The target is a DUF1488 domain-containing protein from Burkholderia.

Target sequence: MTNSFGWTYLRRDSDLVFHHQIGSKTFQVQVTHECLGDVFGSDGTREGDEKALSTNMSQIARIATAKALAGAESPLLVTNSDF

Starting nanobody, numbered sequentially along the chain: QVQLVESGGALVQPGGSLRLSCAASGFTVRSHSMRWYRQAPGKEREWVAYIRRGTDRTSYEDSVKGRFTISRDDARNTVYLQMNSLKPEDTAVYYCAKRYESPRGRIETSWGQGTQVTVSS

The two are predicted to dock like this:
Amino acid sequence: MTNSFGWTYLRRDSDLVFHHQIGSKTFQVQVTHECLGDVFGSDGTREGDEKALSTNMSQIARIATAKALAGAESPLLVTNSDF
Amino acid sequence: QVQLVESGGALVQPGGSLRLSCAASGFTVRSHSMRWYRQAPGKEREWVAYIRRGTDRTSYEDSVKGRFTISRDDARNTVYLQMNSLKPEDTAVYYCAKRYESPRGRIETSWGQGTQVTVSS
């Protein structure tokens, strides 16, 4: 869930951002703070958001991949409306 | 027109308290997730607190948790930030914000003009 230094995700405007390779390209994926809480049950702390993200990574990555294949540019947003 | 008007900023001593208000018009605050941000001189604006639309669920940036409380008064269409145990590092312009996802999947933010909080001994 965290790297050896404690953090694997970047924060942007309270949201979490990670990099995801799709084919030969690397995309930024941005998961909103609202989504982590509303959809995935985060308590809204940094630790809670990171745990919610990592626990649900396969579903989040599938949504991000679908958006990339549909032609979306970075950052690929994952929000409440994706669910 | 959407408007957000912050008030309540002041000069206070370390350890003091302030209550900021954010009066909203042009939309119903309960129908939106509402946020406080702050920006210290020479720094990027940072998120401080969040209250989820339609509920009383809240969350806070780690550095303010336990000291700051966001709340909402639906009858007055107003959001508050109660700040206790203030520290010099809390010195900033504080902004209220409405954050909304547009139909095109973009995050849009409406900002107030800000209110200055200065914590100085």

All structures and outcomes here are computed predictions, with no experimental check.

The first step applies S59K/R106E to the nanobody, and the variant ranks worse than the starting baseline. In CDR2, S59 hydrogen-bonds to target H33 and lies against G44, while R106 in CDR3 only grazes target L77. Lysine may fit poorly in place of the small serine, but the variant has no reliable pose to show this.

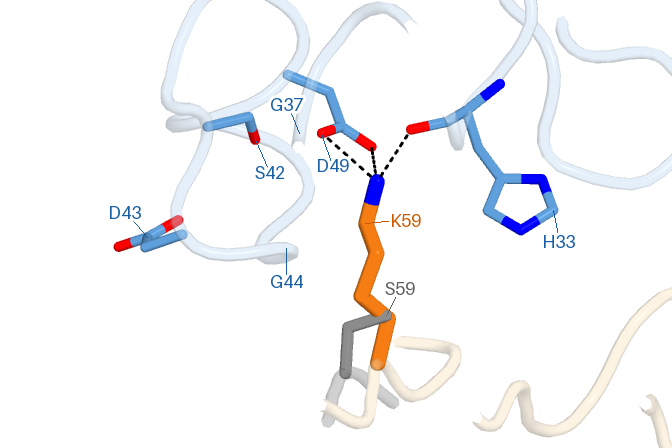
S59K near target H33 and G44, with the old side chain gray, the new one orange and target residues blue. The close-ups each come from a single predicted structure, whose polar contacts are dashed; the text goes by what most predictions agree on, which may be fewer bonds.

R52K/R99D also comes out behind. R52 forms a salt bridge with target D38, and R99 pairs with target D13, D15 and E34. The new complex is uncertain, but an aspartate facing those three acids would be expected to repel them.

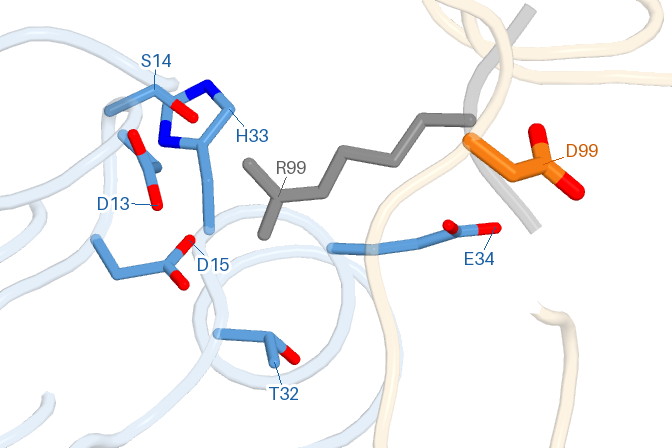
R99D beside target D13, D15 and E34.

With R57I/I107L, predicted binding is improved, and the pair enters the baseline. Position 57 gives up a hydrogen bond to the target's S42 backbone for light contact with D43 and G44. Leucine at 107 keeps the packing against target T32 and adds L77. That extra hydrophobic contact may outweigh the losses, which include R99's salt bridge to target D13, although either substitution could be responsible.

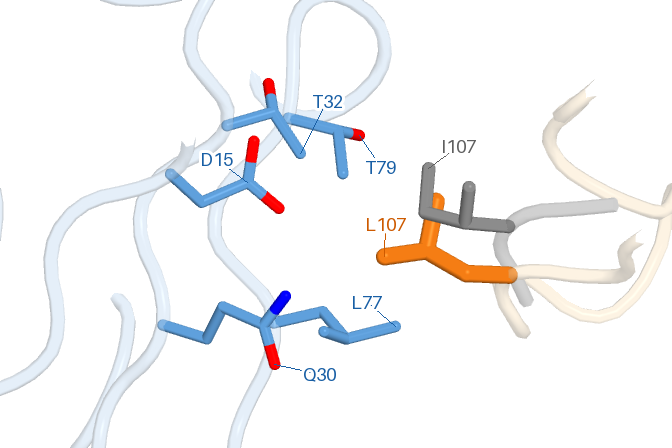
I107L with target T32 and L77.

S59M/R106L/L107T ranks worse than this new baseline. M59 settles against target R11 and S14, L106 meets target L77, and R52 gains a salt bridge to target D38. However, the shorter, more polar T107 only brushes target T32 and L77, suggesting that the added contacts cannot replace leucine's packing there.

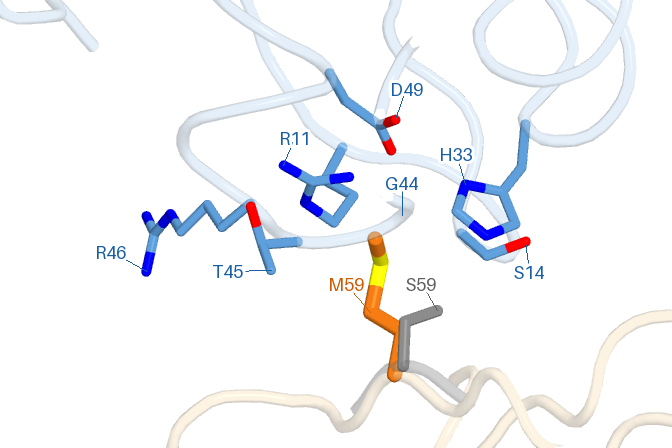
S59M among target R11, S14, H33 and G44.

Next, R35K/R52S falls far behind in the prediction, leaving no dependable pose. In the baseline, R35 of CDR1 hydrogen-bonds to target S14 and the D13 backbone and forms salt bridges with D15 and E34, whereas R52 makes only glancing contacts. Lysine retains the charge but probably cannot reproduce the spread of hydrogen bonds from arginine's flat guanidinium group.

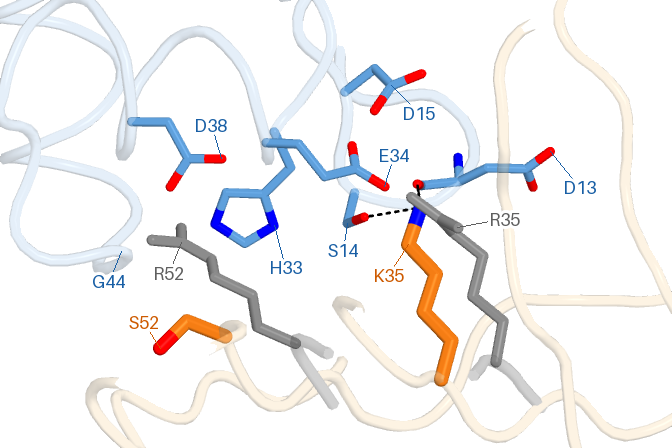
R35K/R52S with target D13, S14, D15, E34 and D38.

Y50K/E101Q greatly reduces predicted binding, and its placement is uncertain. The Y50 ring ordinarily rests on target S14, H33 and E34, while E101 hydrogen-bonds to target T79 and S81. Lysine lacks the broad aromatic face, and neutral glutamine may be a weaker partner for the two hydroxyls.

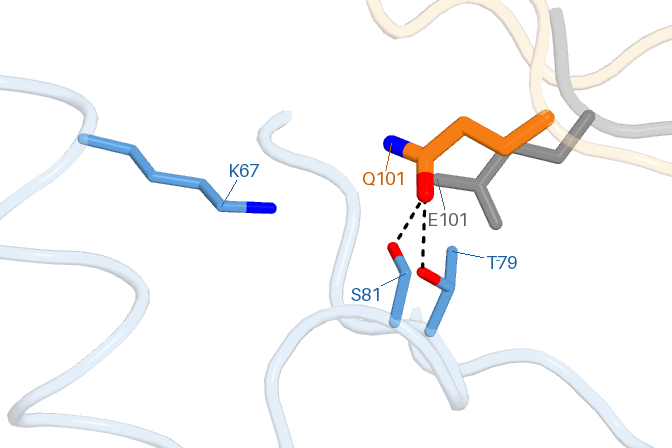
E101Q near target K67, T79 and S81.

At the same positions, Y50N/E101Y ranks worse. The nanobody adopts a different pose, with N50 hydrogen-bonding to target D38 and Y101 to target N56. These bonds come in place of the original contacts, so they do not add to the baseline interface.

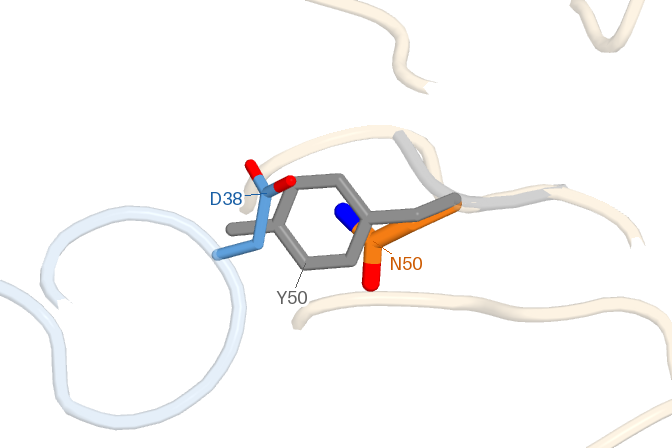
Y50N and target D38, with the old binder laid onto the new pose.

R53H/E101N comes out far behind. It removes the arginine that pairs with target D38 and puts a shorter, neutral side chain where glutamate reaches target T79 and S81. Both polar interactions may suffer, though the variant cannot be placed with confidence.

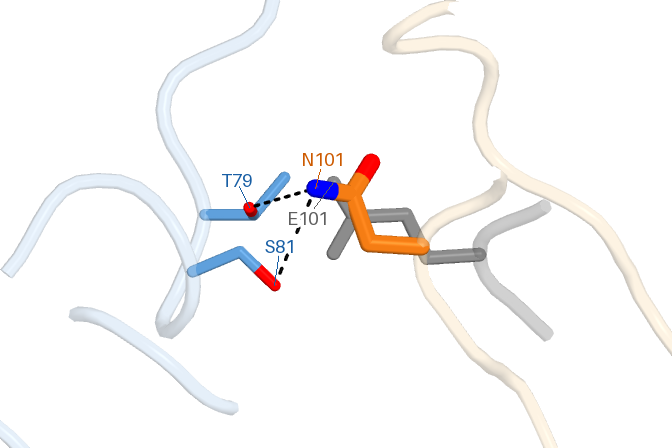
E101N beside target T79 and S81.

For R35D/R52K, predicted binding is sharply reduced and no clear pose emerges. The substitution at 52 preserves the charge of a lightly engaged residue. The likelier problem is aspartate at 35, which brings a negative charge to the spot facing target D15 and E34.

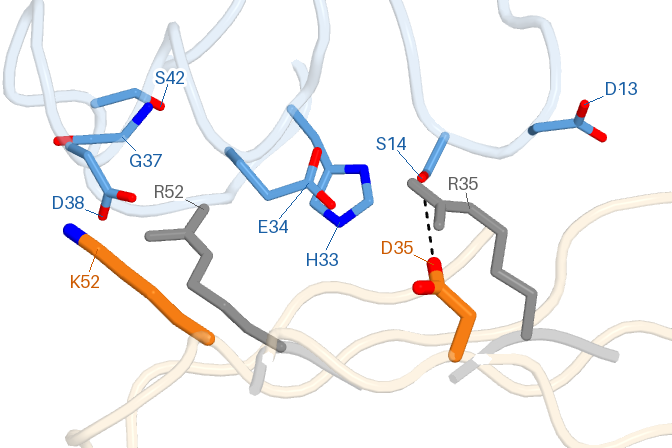
R35D/R52K with target D13, S14, E34 and D38.

The step R35H/R52H ranks worse. H35 hydrogen-bonds to target E34 but lacks arginine's wider network. H52, I57 and Y50 engage target G44, and S33 bonds to target H33, while Y50 loses its packing on target E34. The rearranged contacts appear to compensate only in part.

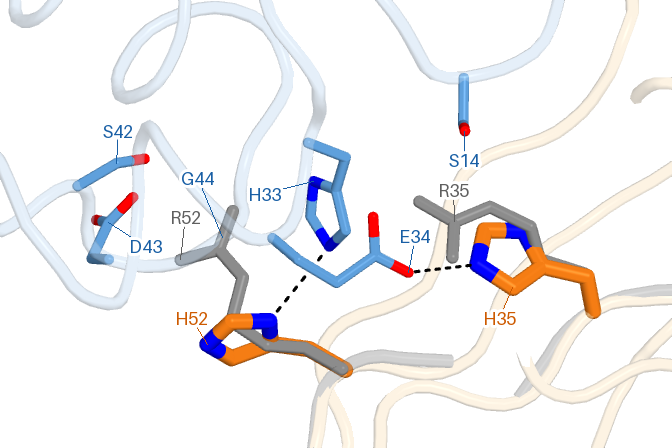
R35H/R52H near target E34 and G44, with the old binder laid onto the new pose.

G54L/E101V/G105N finishes behind the baseline. Position 54 has no lasting target contact in either form, and N105 merely skims target K67 and L77. Valine at 101 still lies against target T79 but cannot hydrogen-bond to it or to S81, which may contribute to the decline.

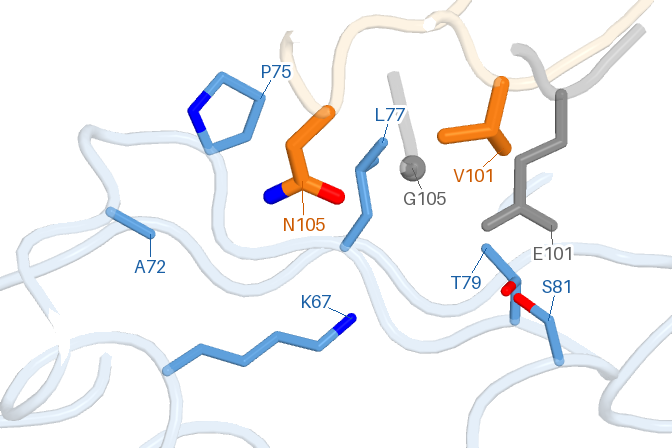
E101V/G105N with target K67, L77, T79 and S81.

S33G/E101T comes out ahead and becomes the baseline. The local contacts do not explain why: glycine gives up S33's packing against target E34, and T101 hardly reaches target T79 and S81. Elsewhere, R35 switches a salt bridge from target D15 to D13, and R99 regains its own with D13. Removing the serine side chain may let these arginines settle better, but the two substitutions are not tested separately.

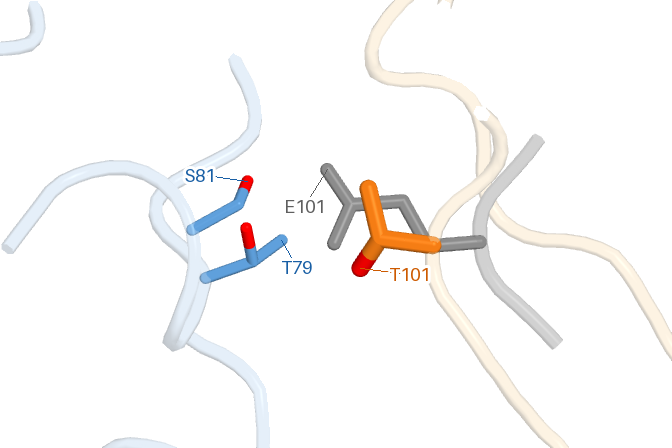
E101T next to target T79 and S81.

Against that baseline, S59R/R99K ranks far worse, with no trustworthy pose. A long arginine replaces the serine bonded to target H33, and lysine replaces the arginine spanning target D13, D15 and E34. Crowding at 59 is plausible, and positive charge alone may be insufficient at 99.

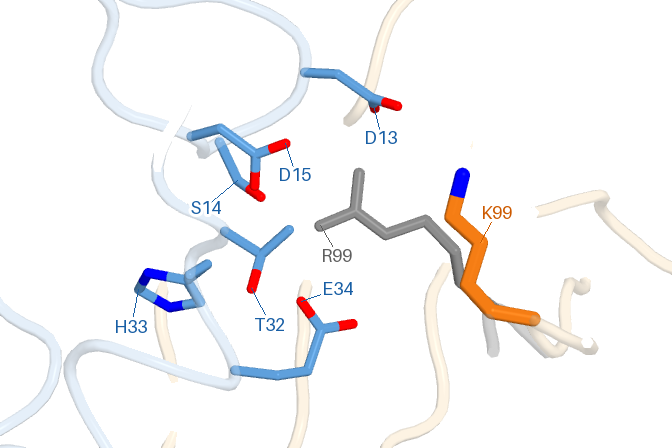
R99K among target D13, D15 and E34, with the variant laid onto the earlier design's pose.

R35A/R99W leaves predicted binding much reduced and the pose unresolved. Both arginines facing target D13 and E34 are gone. Alanine is too short to reach these acids, and tryptophan supplies bulk without a complementary charge, so the loss is probably at least partly electrostatic.

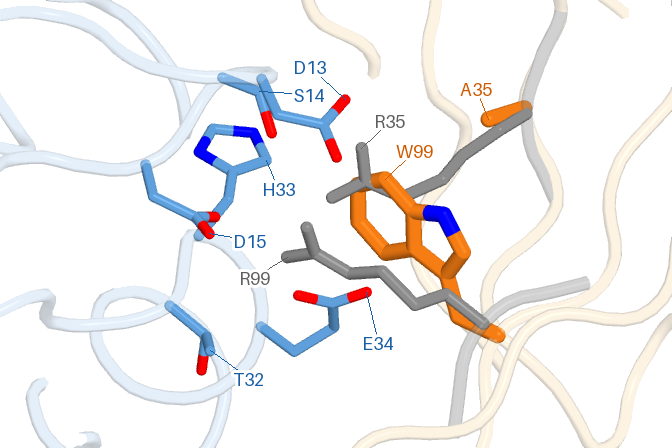
R35A/R99W near target D13, D15 and E34, with the variant laid onto the earlier design's pose.

Y50K/S59Y/T101S lands far behind. T101 has little contact to lose, so suspicion falls on CDR2, where the ring covering target H33 and E34 disappears and a bulky tyrosine replaces the serine bonded to H33. Without a reliable model of the complex, this reading stays tentative.

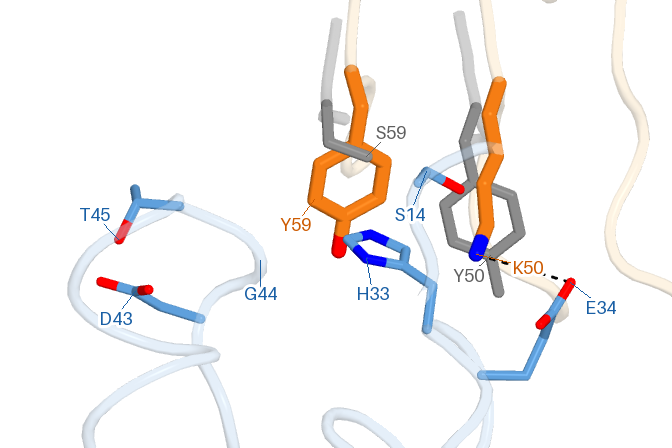
Y50K/S59Y with target H33, E34 and G44.

With R35Q/Y50R, the design ranks far worse. Q35 retains only a faint contact with target E34, and the pose shifts, costing framework residues Y37 and W47 their hold on target D13 and S14. R50 does form a salt bridge with target D38, but a charge there seems a poor replacement for the network at 35.

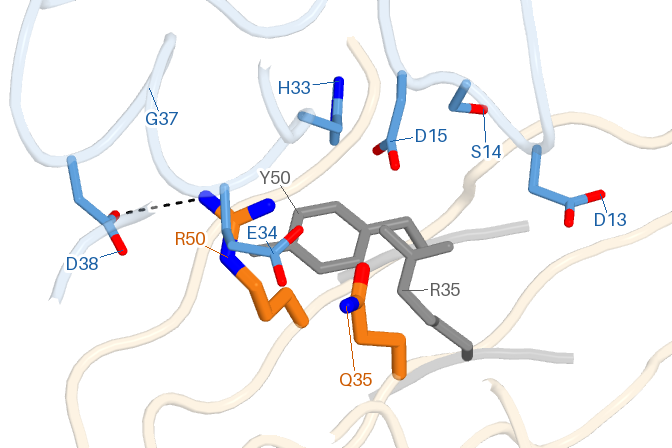
R35Q/Y50R with target D13, S14, E34 and D38.

S31R/G54F/T101E improves predicted binding, and all three substitutions are carried forward. Positions 31 and 54 make no persistent target contact before or after. The restored glutamate again hydrogen-bonds to target T79 and S81, now with G33 in place. This is the most direct explanation, although indirect effects of R31 or F54 remain possible.

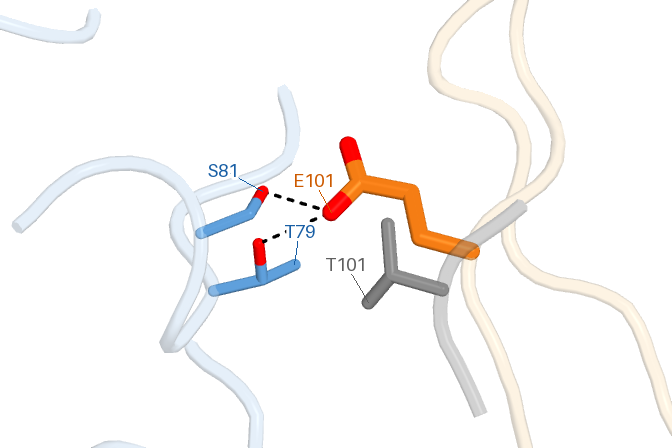
T101E alongside target T79 and S81.

R35Y/Y50F/R53F comes out far behind, and its binding mode is unclear. Phenylalanine preserves the ring at 50, but the other substitutions remove the charges that pair with target D13, E34 and D38. Neutral aromatics seem ill suited to replace arginines against these acids.

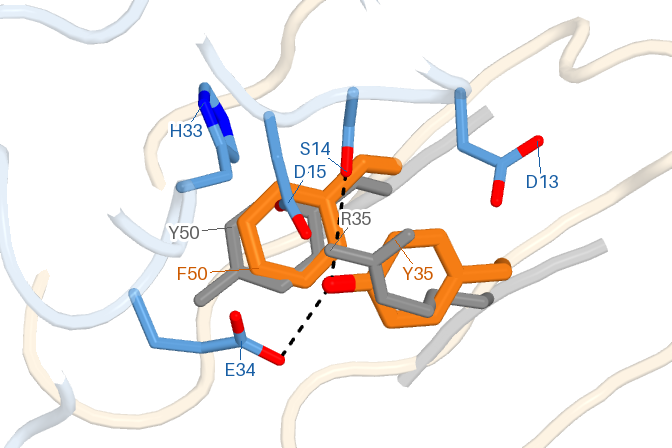
R35Y/Y50F near target D13, S14, H33 and E34.

After I57Y/E101S, predicted binding is greatly reduced. Position 57 trades a slight contact with target D43 for one with S42, while S101 no longer holds target T79 and S81, presumably because it is too short. R52 gains a salt bridge to target D38, which does not rescue the design. Since threonine at 101 appears in an earlier improvement, the lost hydrogen bonds may not explain the whole drop.

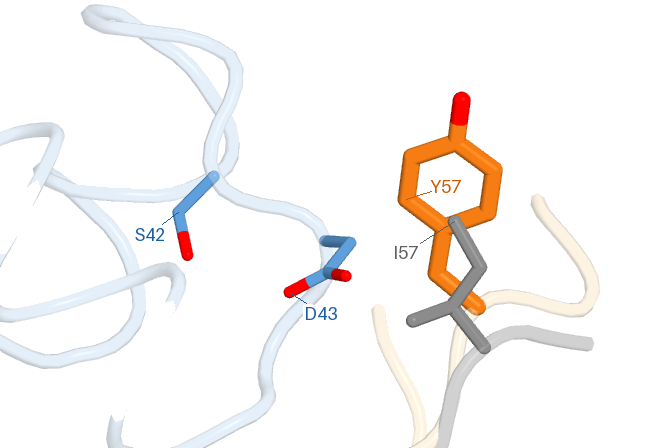
I57Y beside target S42 and D43.

The best design overall carries S31R/S33G/G54F/R57I/I107L. It ranks far better than the start, and its interface is predicted with confidence.

Final sequence: QVQLVESGGALVQPGGSLRLSCAASGFTVRRHGMRWYRQAPGKEREWVAYIRRFTDITSYEDSVKGRFTISRDDARNTVYLQMNSLKPEDTAVYYCAKRYESPRGRLETSWGQGTQVTVSS

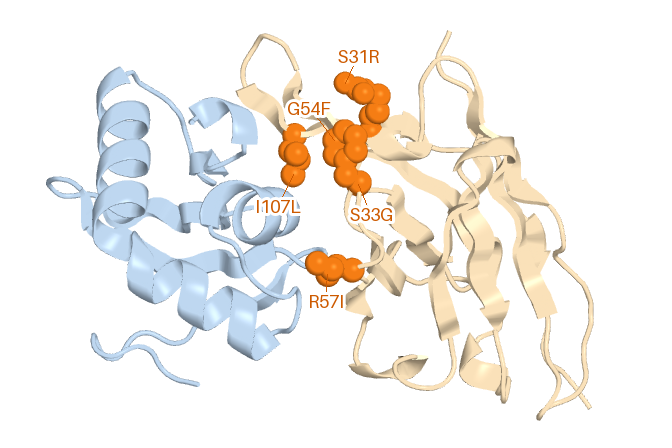
The whole final complex, with the target pale blue, the binder pale orange and side chains that differ from the start as orange spheres.

For this target, the predictions favor arginines at binder positions 35 and 99, facing the acidic patch of target D13, D15 and E34. Around them, framework Y37 and W47 hold the target's D13–S14 loop, the Y50 ring covers target H33 and E34, a small S59 hydrogen-bonds to target H33, and R53 pairs with target D38. In CDR3, they favor leucine at 107 against target T32 and glutamate at 101 for the target's T79 and S81 hydroxyls, though threonine at 101 is tolerated alongside G33.

The predictions argue against replacing either central arginine, even with lysine, removing the ring at 50, enlarging 59, or accepting new contacts at the expense of the central network. Because every step combines substitutions, these preferences are inferred from the pattern across variants, and the individual contributions of R31, G33, F54 and I57 remain especially uncertain.